Mutational analysis of a nanobody against a Neisseriales cupredoxin domain

A surface that mixes carboxylates with nonpolar side chains poses a chemical problem: a binder must cover the nonpolar parts without stripping the charges of water and leaving them unpaired. The target, a cupredoxin domain-containing protein from Neisseriales, presented such a surface across its strands and loops. All structures and effects described here were computed by a structural model and, although plausible, were not verified by measurement.

Target sequence: MFKLNRRGFLSQVATLSAALAGSVVLEQMAQGATERIIRITAKRFEYMPSVVQIKAGESVILELISADVPMGFNLPDLKLRTDVVPGMVARVTIPPQKPREMVFYCDVFCGSGHEDMSGVLKVVA

Starting nanobody sequence: QVQLVESGGALVQPGGSLRLSCAASGFTFSVAVLRWYRQAPGKEREWVAGMRTTDGYTSYEDSVKGRFTISRDDARNTVYLQMNSLKPEDTAVYYCNVISSENYWGQGTQVTVSS

A model of the two together, with the target as the first chain:
């Protein structure tokens, strides 16, 4: 049955492939590209952006830089943290996740207002 | 549509108390960073209090520590700021801020501390 109805199957696949061709092209482009990198700037007393969105099942590298002083990045739900030191790029790999939201925060004292320095990692379907 | 609406701002005497409310509609606080800011006339907006919903950590700006308390009611989808021992220096428009799926801001509520 493998050679049966390839023309009819390709016609239905061609209709679905208009939608799936977009998906296949995106998948092929993702396979040919470096792992997705999201830059976060840490500046007293905020992360920019403060809401970071990724897709479920996606592996992402967060690149964190400090614009002023030594700070931290702590994502306790995944037991991930790094120092964020001026003049260096800190990298945190976020492994594939299911849809959820997680808080991250600065865990290195960086002055008055340090307590306000938090953000949200949002994983969308 | 997601909205944050502050209420409870009033004119109060020095030493008085006031509770501000921030009602959220269109989302819930399951994973969020909850904050209060204030802006006095001619000044920049400043952070007042914060809460992380994931571990319950709360924090306060030095000038309000021991006088103000941030809290929430998940059933009412509302953030509160209890303000005690109010001083004229606390006069400001108070803003609710929630970081969750987006970074949301309310329109503010006026607090005036004057005799």
């Amino acid at each position: 049955m493998f050679k049966l109805n390839r023309r009819g199957f390709l016609s239905q696949v061609a209709t679905l492939s208009a939608a799936l061709a977009g998906s296949v092209v995106l998948e092929q482009m993702a396979q040919g590209a470096t792992e997705r990198i999201i830059r976060i700037t840490a500046k007293r007393f905020e992360y920019m952006p403060s809401v970071v969105q990724i897709k479920a099942g996606e592996s992402v590298i967060l690149e964190l830089i400090s614009a002023d002083v030594p700070m931290g990045f702590n994502l306790p739900d995944l037991k991930l943290r790094t120092d964020v030191v001026p003049g260096m790029v800190a990298r945190v790999t976020i492994p594939p996740q299911k849809p959820r939201e997680m808080v991250f925060y600065c865990d290195v004292f960086c002055g008055s207002g340090h307590e306000d320095m938090s953000g949200v990692l949002k994983v969308v379907a | 549509q997601v909205q944050l609406v502050e209420s409870g701002g009033a004119l109060v005497q020095p030493g008085g108390s006031l509770r501000l409310s921030c009602a959220a509609s269109g989302f819930t606080f399951s994973v969020a960073v909850l904050r209060w800011y204030r802006q006095a006339p001619g000044k920049e907006r400043e952070w007042v209090a914060g809460m992380r919903t994931t571990d319950g950590y709360t924090s306060y700006e030095d000038s309000v520590k021991g006088r103000f308390t941030i809290s929430r009611d998940d059933a009412r989808n509302t953030v509160y700021l209890q303000m005690n021992s109010l001083k004229p220096e606390d006069t400001a428009v108070y803003y609710c801020n929630v970081i969750s799926s987006e970074n949301y801001w309310g329109q503010g509520t006026q607090v005036t501390v004057s005799s």

Residues were numbered sequentially along each chain, without an antibody numbering scheme. At the start, the binder's CDR1 loop lay against target Glu101, Met102, Val103 and Ser118 and hydrogen-bonded to the backbone of Asp116. CDR2 met target Val103, Tyr105 and Glu115, while CDR3 reached Ser50, Val120 and Lys122.

(1) Phenylalanine 29 to proline in CDR1, with serine 100 to glycine in CDR3, lowered predicted affinity relative to the starting design. Binder Phe29 had made no steady target contact, and Ser100 had only grazed target Val51 and Val120. The variant could not be placed reliably on the target, which these sparse contacts did not explain. The starting design remained the running best.

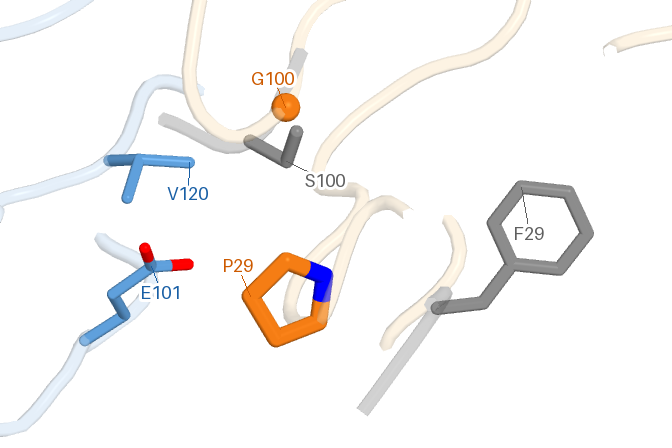
Phenylalanine 29 to proline and serine 100 to glycine near target Glu101 and Val120, with old side chains gray, new ones orange and target residues blue. Here and below, any dashes link polar atoms that lie close in one sampled model; the text follows the consensus of the predictions, so the two can differ.

(2) Given valine 33 to alanine in CDR1 and tyrosine 57 to proline in CDR2, the binder was predicted to bind better. Val33 had rested on target Val103 and Ser118, whereas the smaller Ala33 only brushed Asp116 and Ser118. Pro57 pressed against target Glu115, which the tyrosine had scarcely reached. The binder shifted: its Val31 left target Glu101 and Met102, and its framework Trp47 left Glu115 and met Phe45. Binder Arg35 gained a hydrogen bond to the target Phe45 backbone, and binder Tyr37 to target Glu46. Smaller side chains may have allowed this reseating, and both mutations were carried forward.

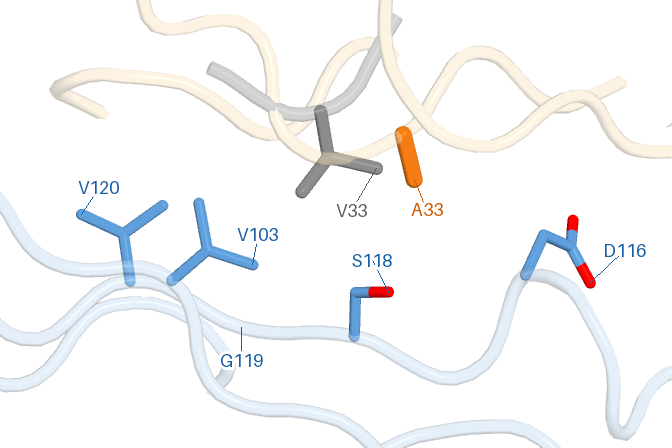
Valine 33 to alanine, with target Val103, Asp116, Ser118, Gly119 and Val120.

(3) Phenylalanine 29 to proline and serine 100 to glycine, tried again on the new running best, seemed to enhance predicted affinity. Pro29 now lay against target Glu101, as did the neighboring binder Ser30, while Gly100 grazed target Val51 and Val120 as the serine had. Binder Arg52 also gained a salt bridge to target Glu115. Proline restricts a backbone and glycine frees it, and the resulting loop shapes may have suited only the shifted binder. The same pair thus had opposite effects in different backgrounds, and this time it was kept.

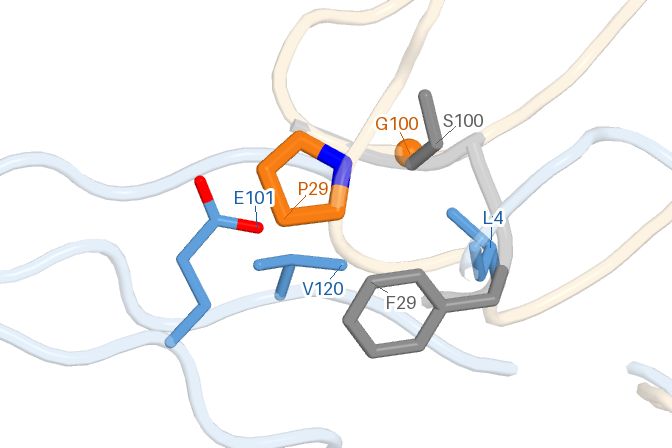
Serine 100 to glycine and phenylalanine 29 to proline near target Leu4, Glu101 and Val120, with the old binder laid onto the new pose.

(4) Once serine 30 to threonine in CDR1 and glutamate 102 to aspartate in CDR3 were introduced, binding was expected to increase relative to the running best. Thr30 preserved the serine's hydrogen bond and packing with target Glu101 and also reached Val120, plausibly through its extra methyl group. The shorter Asp102 gave up a salt bridge to target Lys122 and only skimmed Val51. The added nonpolar contact may have outweighed that loss, although the mutations were not tested separately. This variant became the running best.

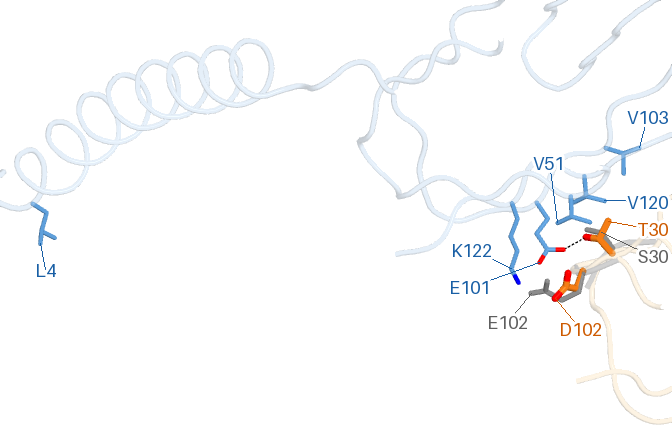
Serine 30 to threonine and glutamate 102 to aspartate, with target Leu4, Val51, Glu101, Val103, Val120 and Lys122.

(5) Arginine 35 to leucine in CDR1, with glycine 50 to arginine in CDR2, sent predicted affinity sharply down. Arg35 had hydrogen-bonded to the target Phe45 backbone and lain against Asp116 in a salt bridge; leucine, capable of neither polar interaction, made no steady contact. Arg50 settled on target Val103, away from the Asp116 that the glycine had bordered. As the binder moved, it lost the links from its Trp47, Arg52 and Ser59 to target Ser112, Glu115 and Asp116, respectively. A nearby arginine evidently did not replace the original, and the variant was discarded.

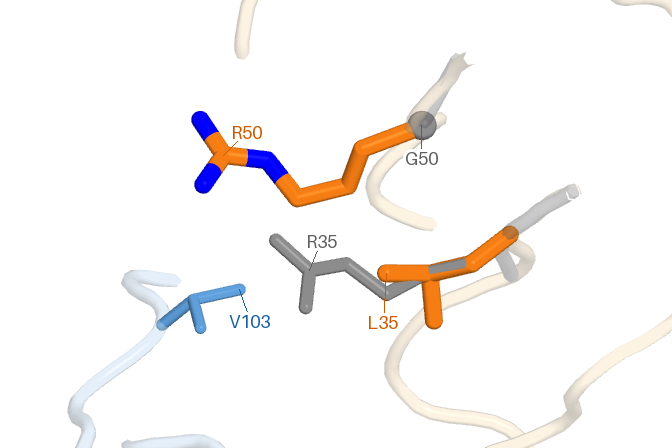
Arginine 35 to leucine and glycine 50 to arginine, with target Val103 and the old binder laid onto the new pose.

(6) If the binder carried arginine 35 to leucine with methionine 51 to lysine in CDR2, it was predicted to bind far worse than the running best. Met51 had made only glancing contact with target Asp116, and no dependable complex emerged for the variant. The added lysine apparently could not make up for the lost interactions of Arg35, and neither mutation was kept.

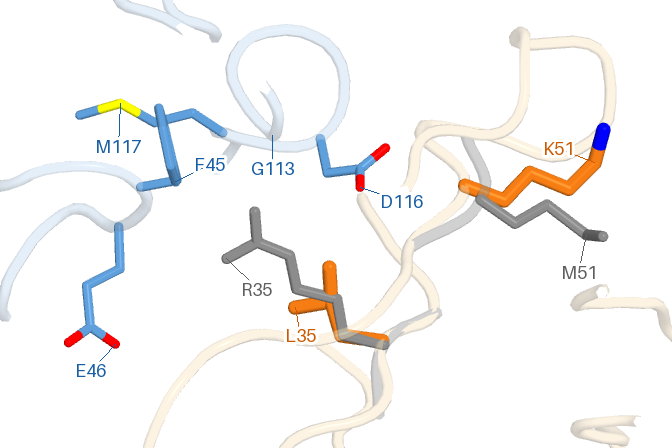
Arginine 35 to leucine and methionine 51 to lysine, with target Phe45, Glu46, Gly113, Asp116 and Met117.

(7) Glycine 50 to glutamate and aspartate 102 to asparagine seemed to diminish predicted affinity greatly. The original residues had lightly touched target Asp116 and Val51, respectively, and the variant's placement was uncertain. Glutamate may have crowded a tight space while bringing negative charge near target Asp116, though the asparagine could also have contributed. The running best stood.

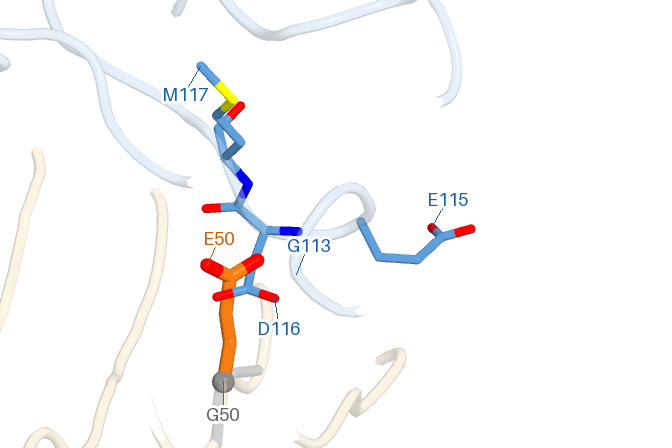
Glycine 50 to glutamate near target Gly113, Glu115, Asp116 and Met117, with the variant laid onto the earlier design's pose.

(8) With threonine 30 to asparagine and alanine 32 to isoleucine, both in CDR1, binding was expected to fall far below the running best. Asn30 retained the hydrogen bond to target Glu101 but lost the packing against it and Val120. Ile32 extended the alanine's contact with target Val103 to Gly119 and Val120. The binder shifted, gaining a salt bridge from its Glu44 to target Lys43 but breaking the one from its Arg35 to target Asp116. Added bulk may have levered it out of position, and the variant was dropped.

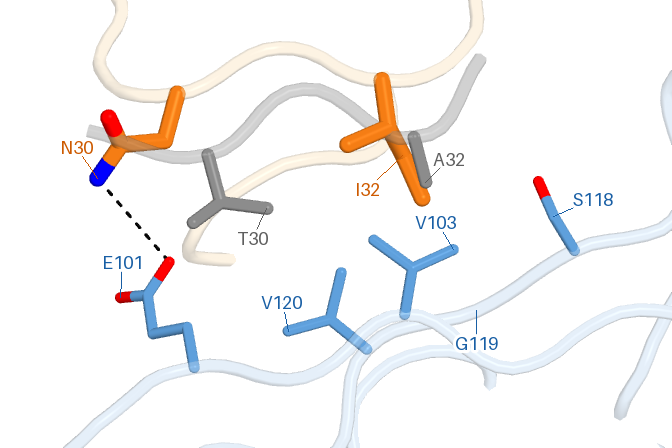
Alanine 32 to isoleucine and threonine 30 to asparagine, with target Glu101, Val103, Ser118, Gly119 and Val120.

(9) Arginine 35 to glutamine, with aspartate 102 to serine, brought a steep drop in predicted affinity. No convincing binding arrangement was found. Glutamine can donate hydrogen bonds but is shorter than arginine and uncharged, so the loss of the salt bridge to target Asp116 seemed a likelier cause than the change to Asp102, which had hardly engaged the target. Both mutations were set aside.

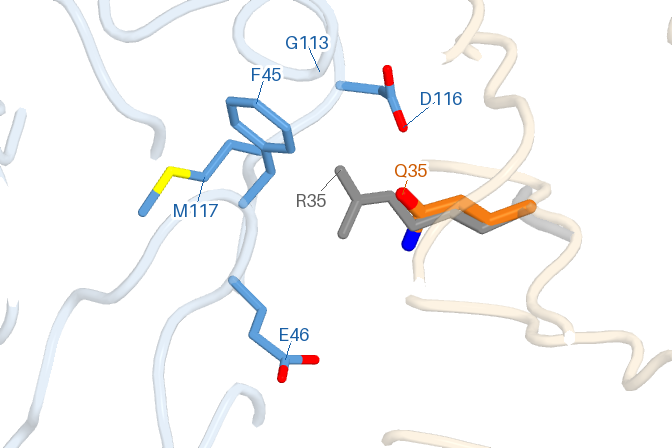
Arginine 35 to glutamine near target Phe45, Glu46, Gly113, Asp116 and Met117, with the variant laid onto the earlier design's pose.

(10) Given arginine 35 to glutamate and glycine 100 to glutamate, the binder was expected to bind much more weakly. Its position on the target was left unresolved. Charge reversal at position 35 would have replaced attraction to target Asp116 with repulsion, while Glu100 would have brought a carboxylate toward the nonpolar target Val51 and Val120. Either could have been costly, and the running best was unchanged.

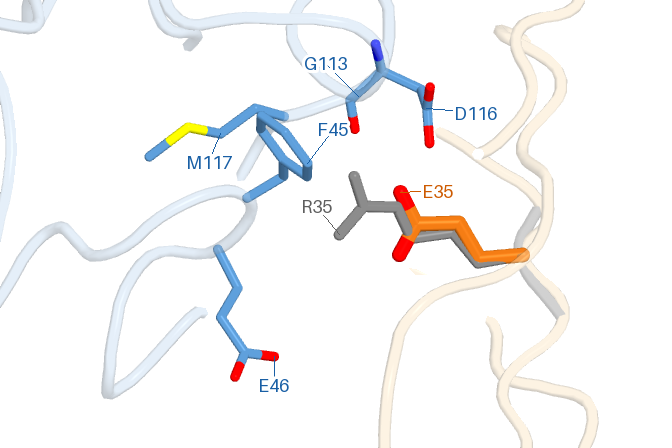
Arginine 35 to glutamate near target Phe45, Glu46, Gly113, Asp116 and Met117, with the variant laid onto the earlier design's pose.

(11) Threonine 30 to serine and alanine 32 to serine appeared to weaken modelled binding markedly. Ser32 stayed against target Val103 and added a hydrogen bond to Ser118, and binder Arg45 gained a salt bridge to target Glu46. However, Ser30 held no steady contact, and binder Arg52 no longer rested on target Asp116. Because serine at position 30 had bonded to target Glu101 in variant 3, the missing methyl group alone was unlikely to explain the loss. The pair was not retained.

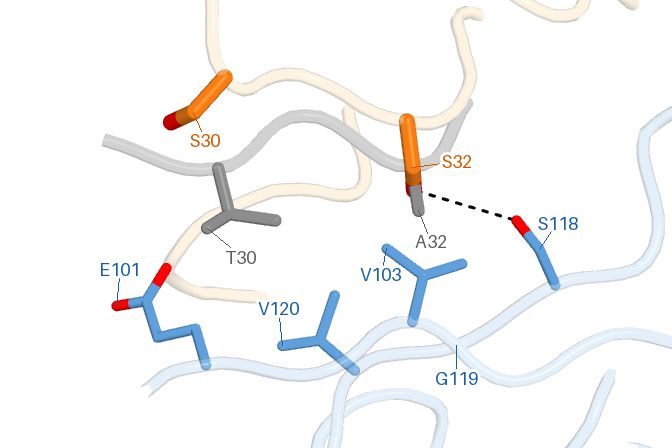
Alanine 32 to serine and threonine 30 to serine, with target Glu101, Val103, Ser118, Gly119 and Val120.

(12) Once arginine 35 to lysine was combined with serine 101 to alanine in CDR3, binding was expected to decrease greatly relative to the running best. Lys35 kept the hydrogen bond to the target Phe45 backbone and the packing against Asp116, but not the salt bridge. Ala101 kept a backbone hydrogen bond to target Lys122 but, lacking a hydroxyl, lost the bond to target Glu101. Binder Thr30 and Arg52 also lost their packing against target Val120 and Asp116, respectively. Positive charge alone may not have reproduced arginine's reach and geometry, although the alanine could have shared the cost. The variant was discarded.

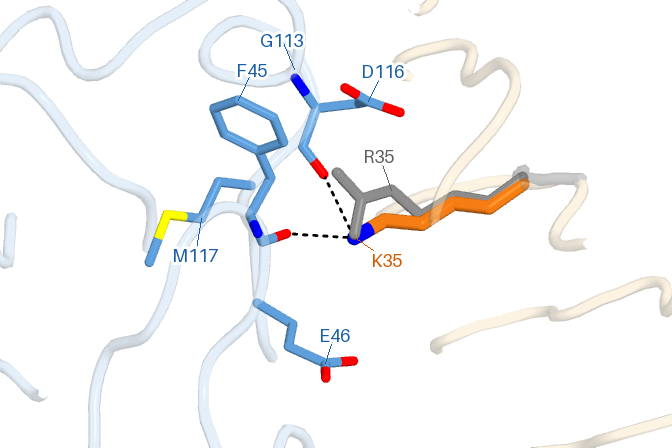
Arginine 35 to lysine, with target Phe45, Glu46, Gly113, Asp116 and Met117.

(13) Arginine 52 to phenylalanine in CDR2, with serine 101 to asparagine, left predicted affinity far lower. Arg52 had lain along target Glu115 and Asp116, pairing its charge with the former, and Ser101 had hydrogen-bonded to target Glu101 and, by a backbone bond, to Lys122. The variant yielded no trustworthy complex. An aromatic ring would have left the acidic loop less well compensated, and asparagine may have fitted poorly in the serine's place. Neither was carried forward.

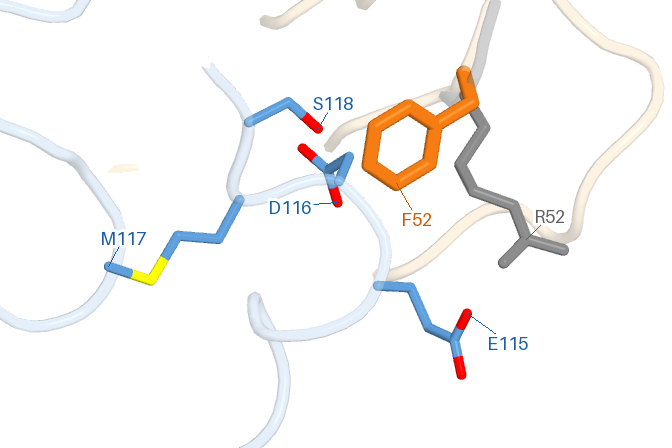
Arginine 52 to phenylalanine near target Glu115, Asp116, Met117 and Ser118, with the variant laid onto the earlier design's pose.

(14) If the binder received proline 29 to serine and threonine 30 to arginine, it was predicted to bind far less well. Pro29 by then only brushed target Glu101, while Thr30 bonded to it and reached Val120. Arginine might have paired with that glutamate, yet no reliable arrangement emerged. Its length, or a loop loosened by the loss of proline, may have been responsible. The running best was retained.

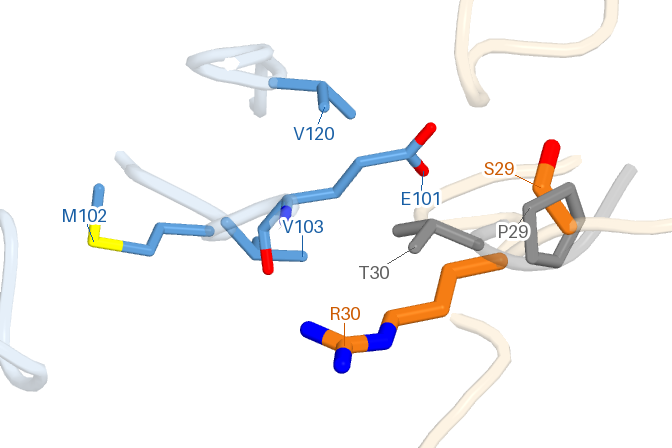
Threonine 30 to arginine and proline 29 to serine near target Glu101, Met102, Val103 and Val120, with the variant laid onto the earlier design's pose.

(15) Arginine 35 to valine and glycine 100 to leucine seemed to reduce predicted affinity severely. The variant could not be positioned with confidence. Valine offered no polar partner to target Asp116 or the Phe45 backbone. Leucine might have suited target Val51 and Val120, but any such benefit was not enough to rescue the variant, which was dropped.

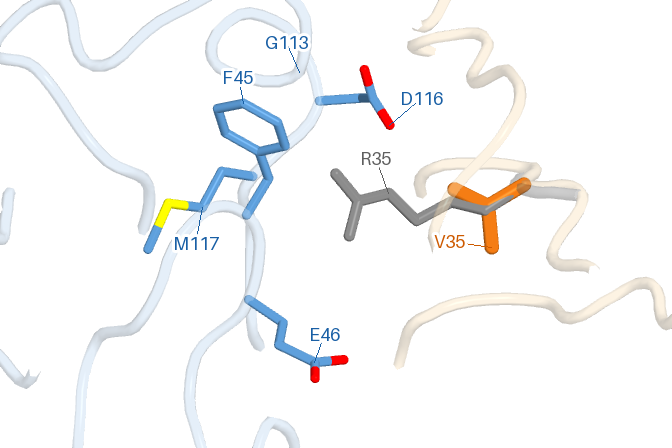
Arginine 35 to valine near target Phe45, Glu46, Gly113, Asp116 and Met117, with the variant laid onto the earlier design's pose.

(16) With leucine 34 to tyrosine in CDR1 and glycine 100 to aspartate, binding was expected to decline sharply from the running best. Leu34 had only skirted target Asp116, and Gly100 the target's Val51 and Val120, so lost contacts did little to explain why no credible complex formed. Tyrosine may have disturbed the nanobody's own packing, or aspartate may have been unwelcome beside the valines. Neither mutation was kept.

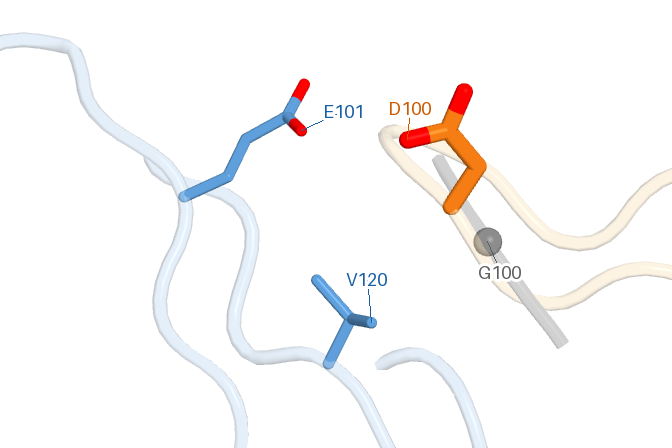
Glycine 100 to aspartate, with target Glu101 and Val120.

The best design overall was variant 4, which differed from the start by Pro29, Thr30, Ala33, Pro57, Gly100 and Asp102. It was predicted to bind far better than the starting nanobody, although its modelled interface carried only moderate confidence.

Final sequence: QVQLVESGGALVQPGGSLRLSCAASGFTPTVAALRWYRQAPGKEREWVAGMRTTDGPTSYEDSVKGRFTISRDDARNTVYLQMNSLKPEDTAVYYCNVIGSDNYWGQGTQVTVSS

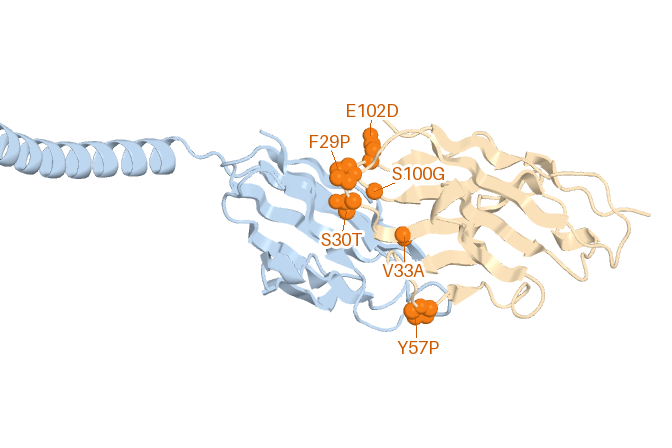
The whole final complex, with the target pale blue, the binder pale orange and side chains that differ from the start shown as orange spheres.

The predictions favored a binder that supplied the target's carboxylates with well-placed partners: Arg35 for target Asp116 and the Phe45 backbone, Arg52 for Glu115, and the hydroxyls of Ser59 for Asp116, Tyr37 for Glu46, and Thr30 and Ser101 for Glu101. Binder Trp47 covered target Phe45, Ser112 and Gly113, while binder Ile99 and Asn103 met target Ser50 by packing and hydrogen bonding, respectively. Near target Val103 and Val120, compact side chains were favored, namely Thr30, Ala32, Ala33 and Gly100, together with prolines at binder positions 29 and 57.

The predictions argued against replacing Arg35, even with lysine, since every variant that did so fared far worse. They also disfavored removing Arg52 or the hydroxyl of Ser101, placing an acid at binder positions 35, 50 or 100, and enlarging positions 32, 34, 50 or 100. Because mutations were always paired, these preferences remained inferences, and they could depend on how the binder was seated.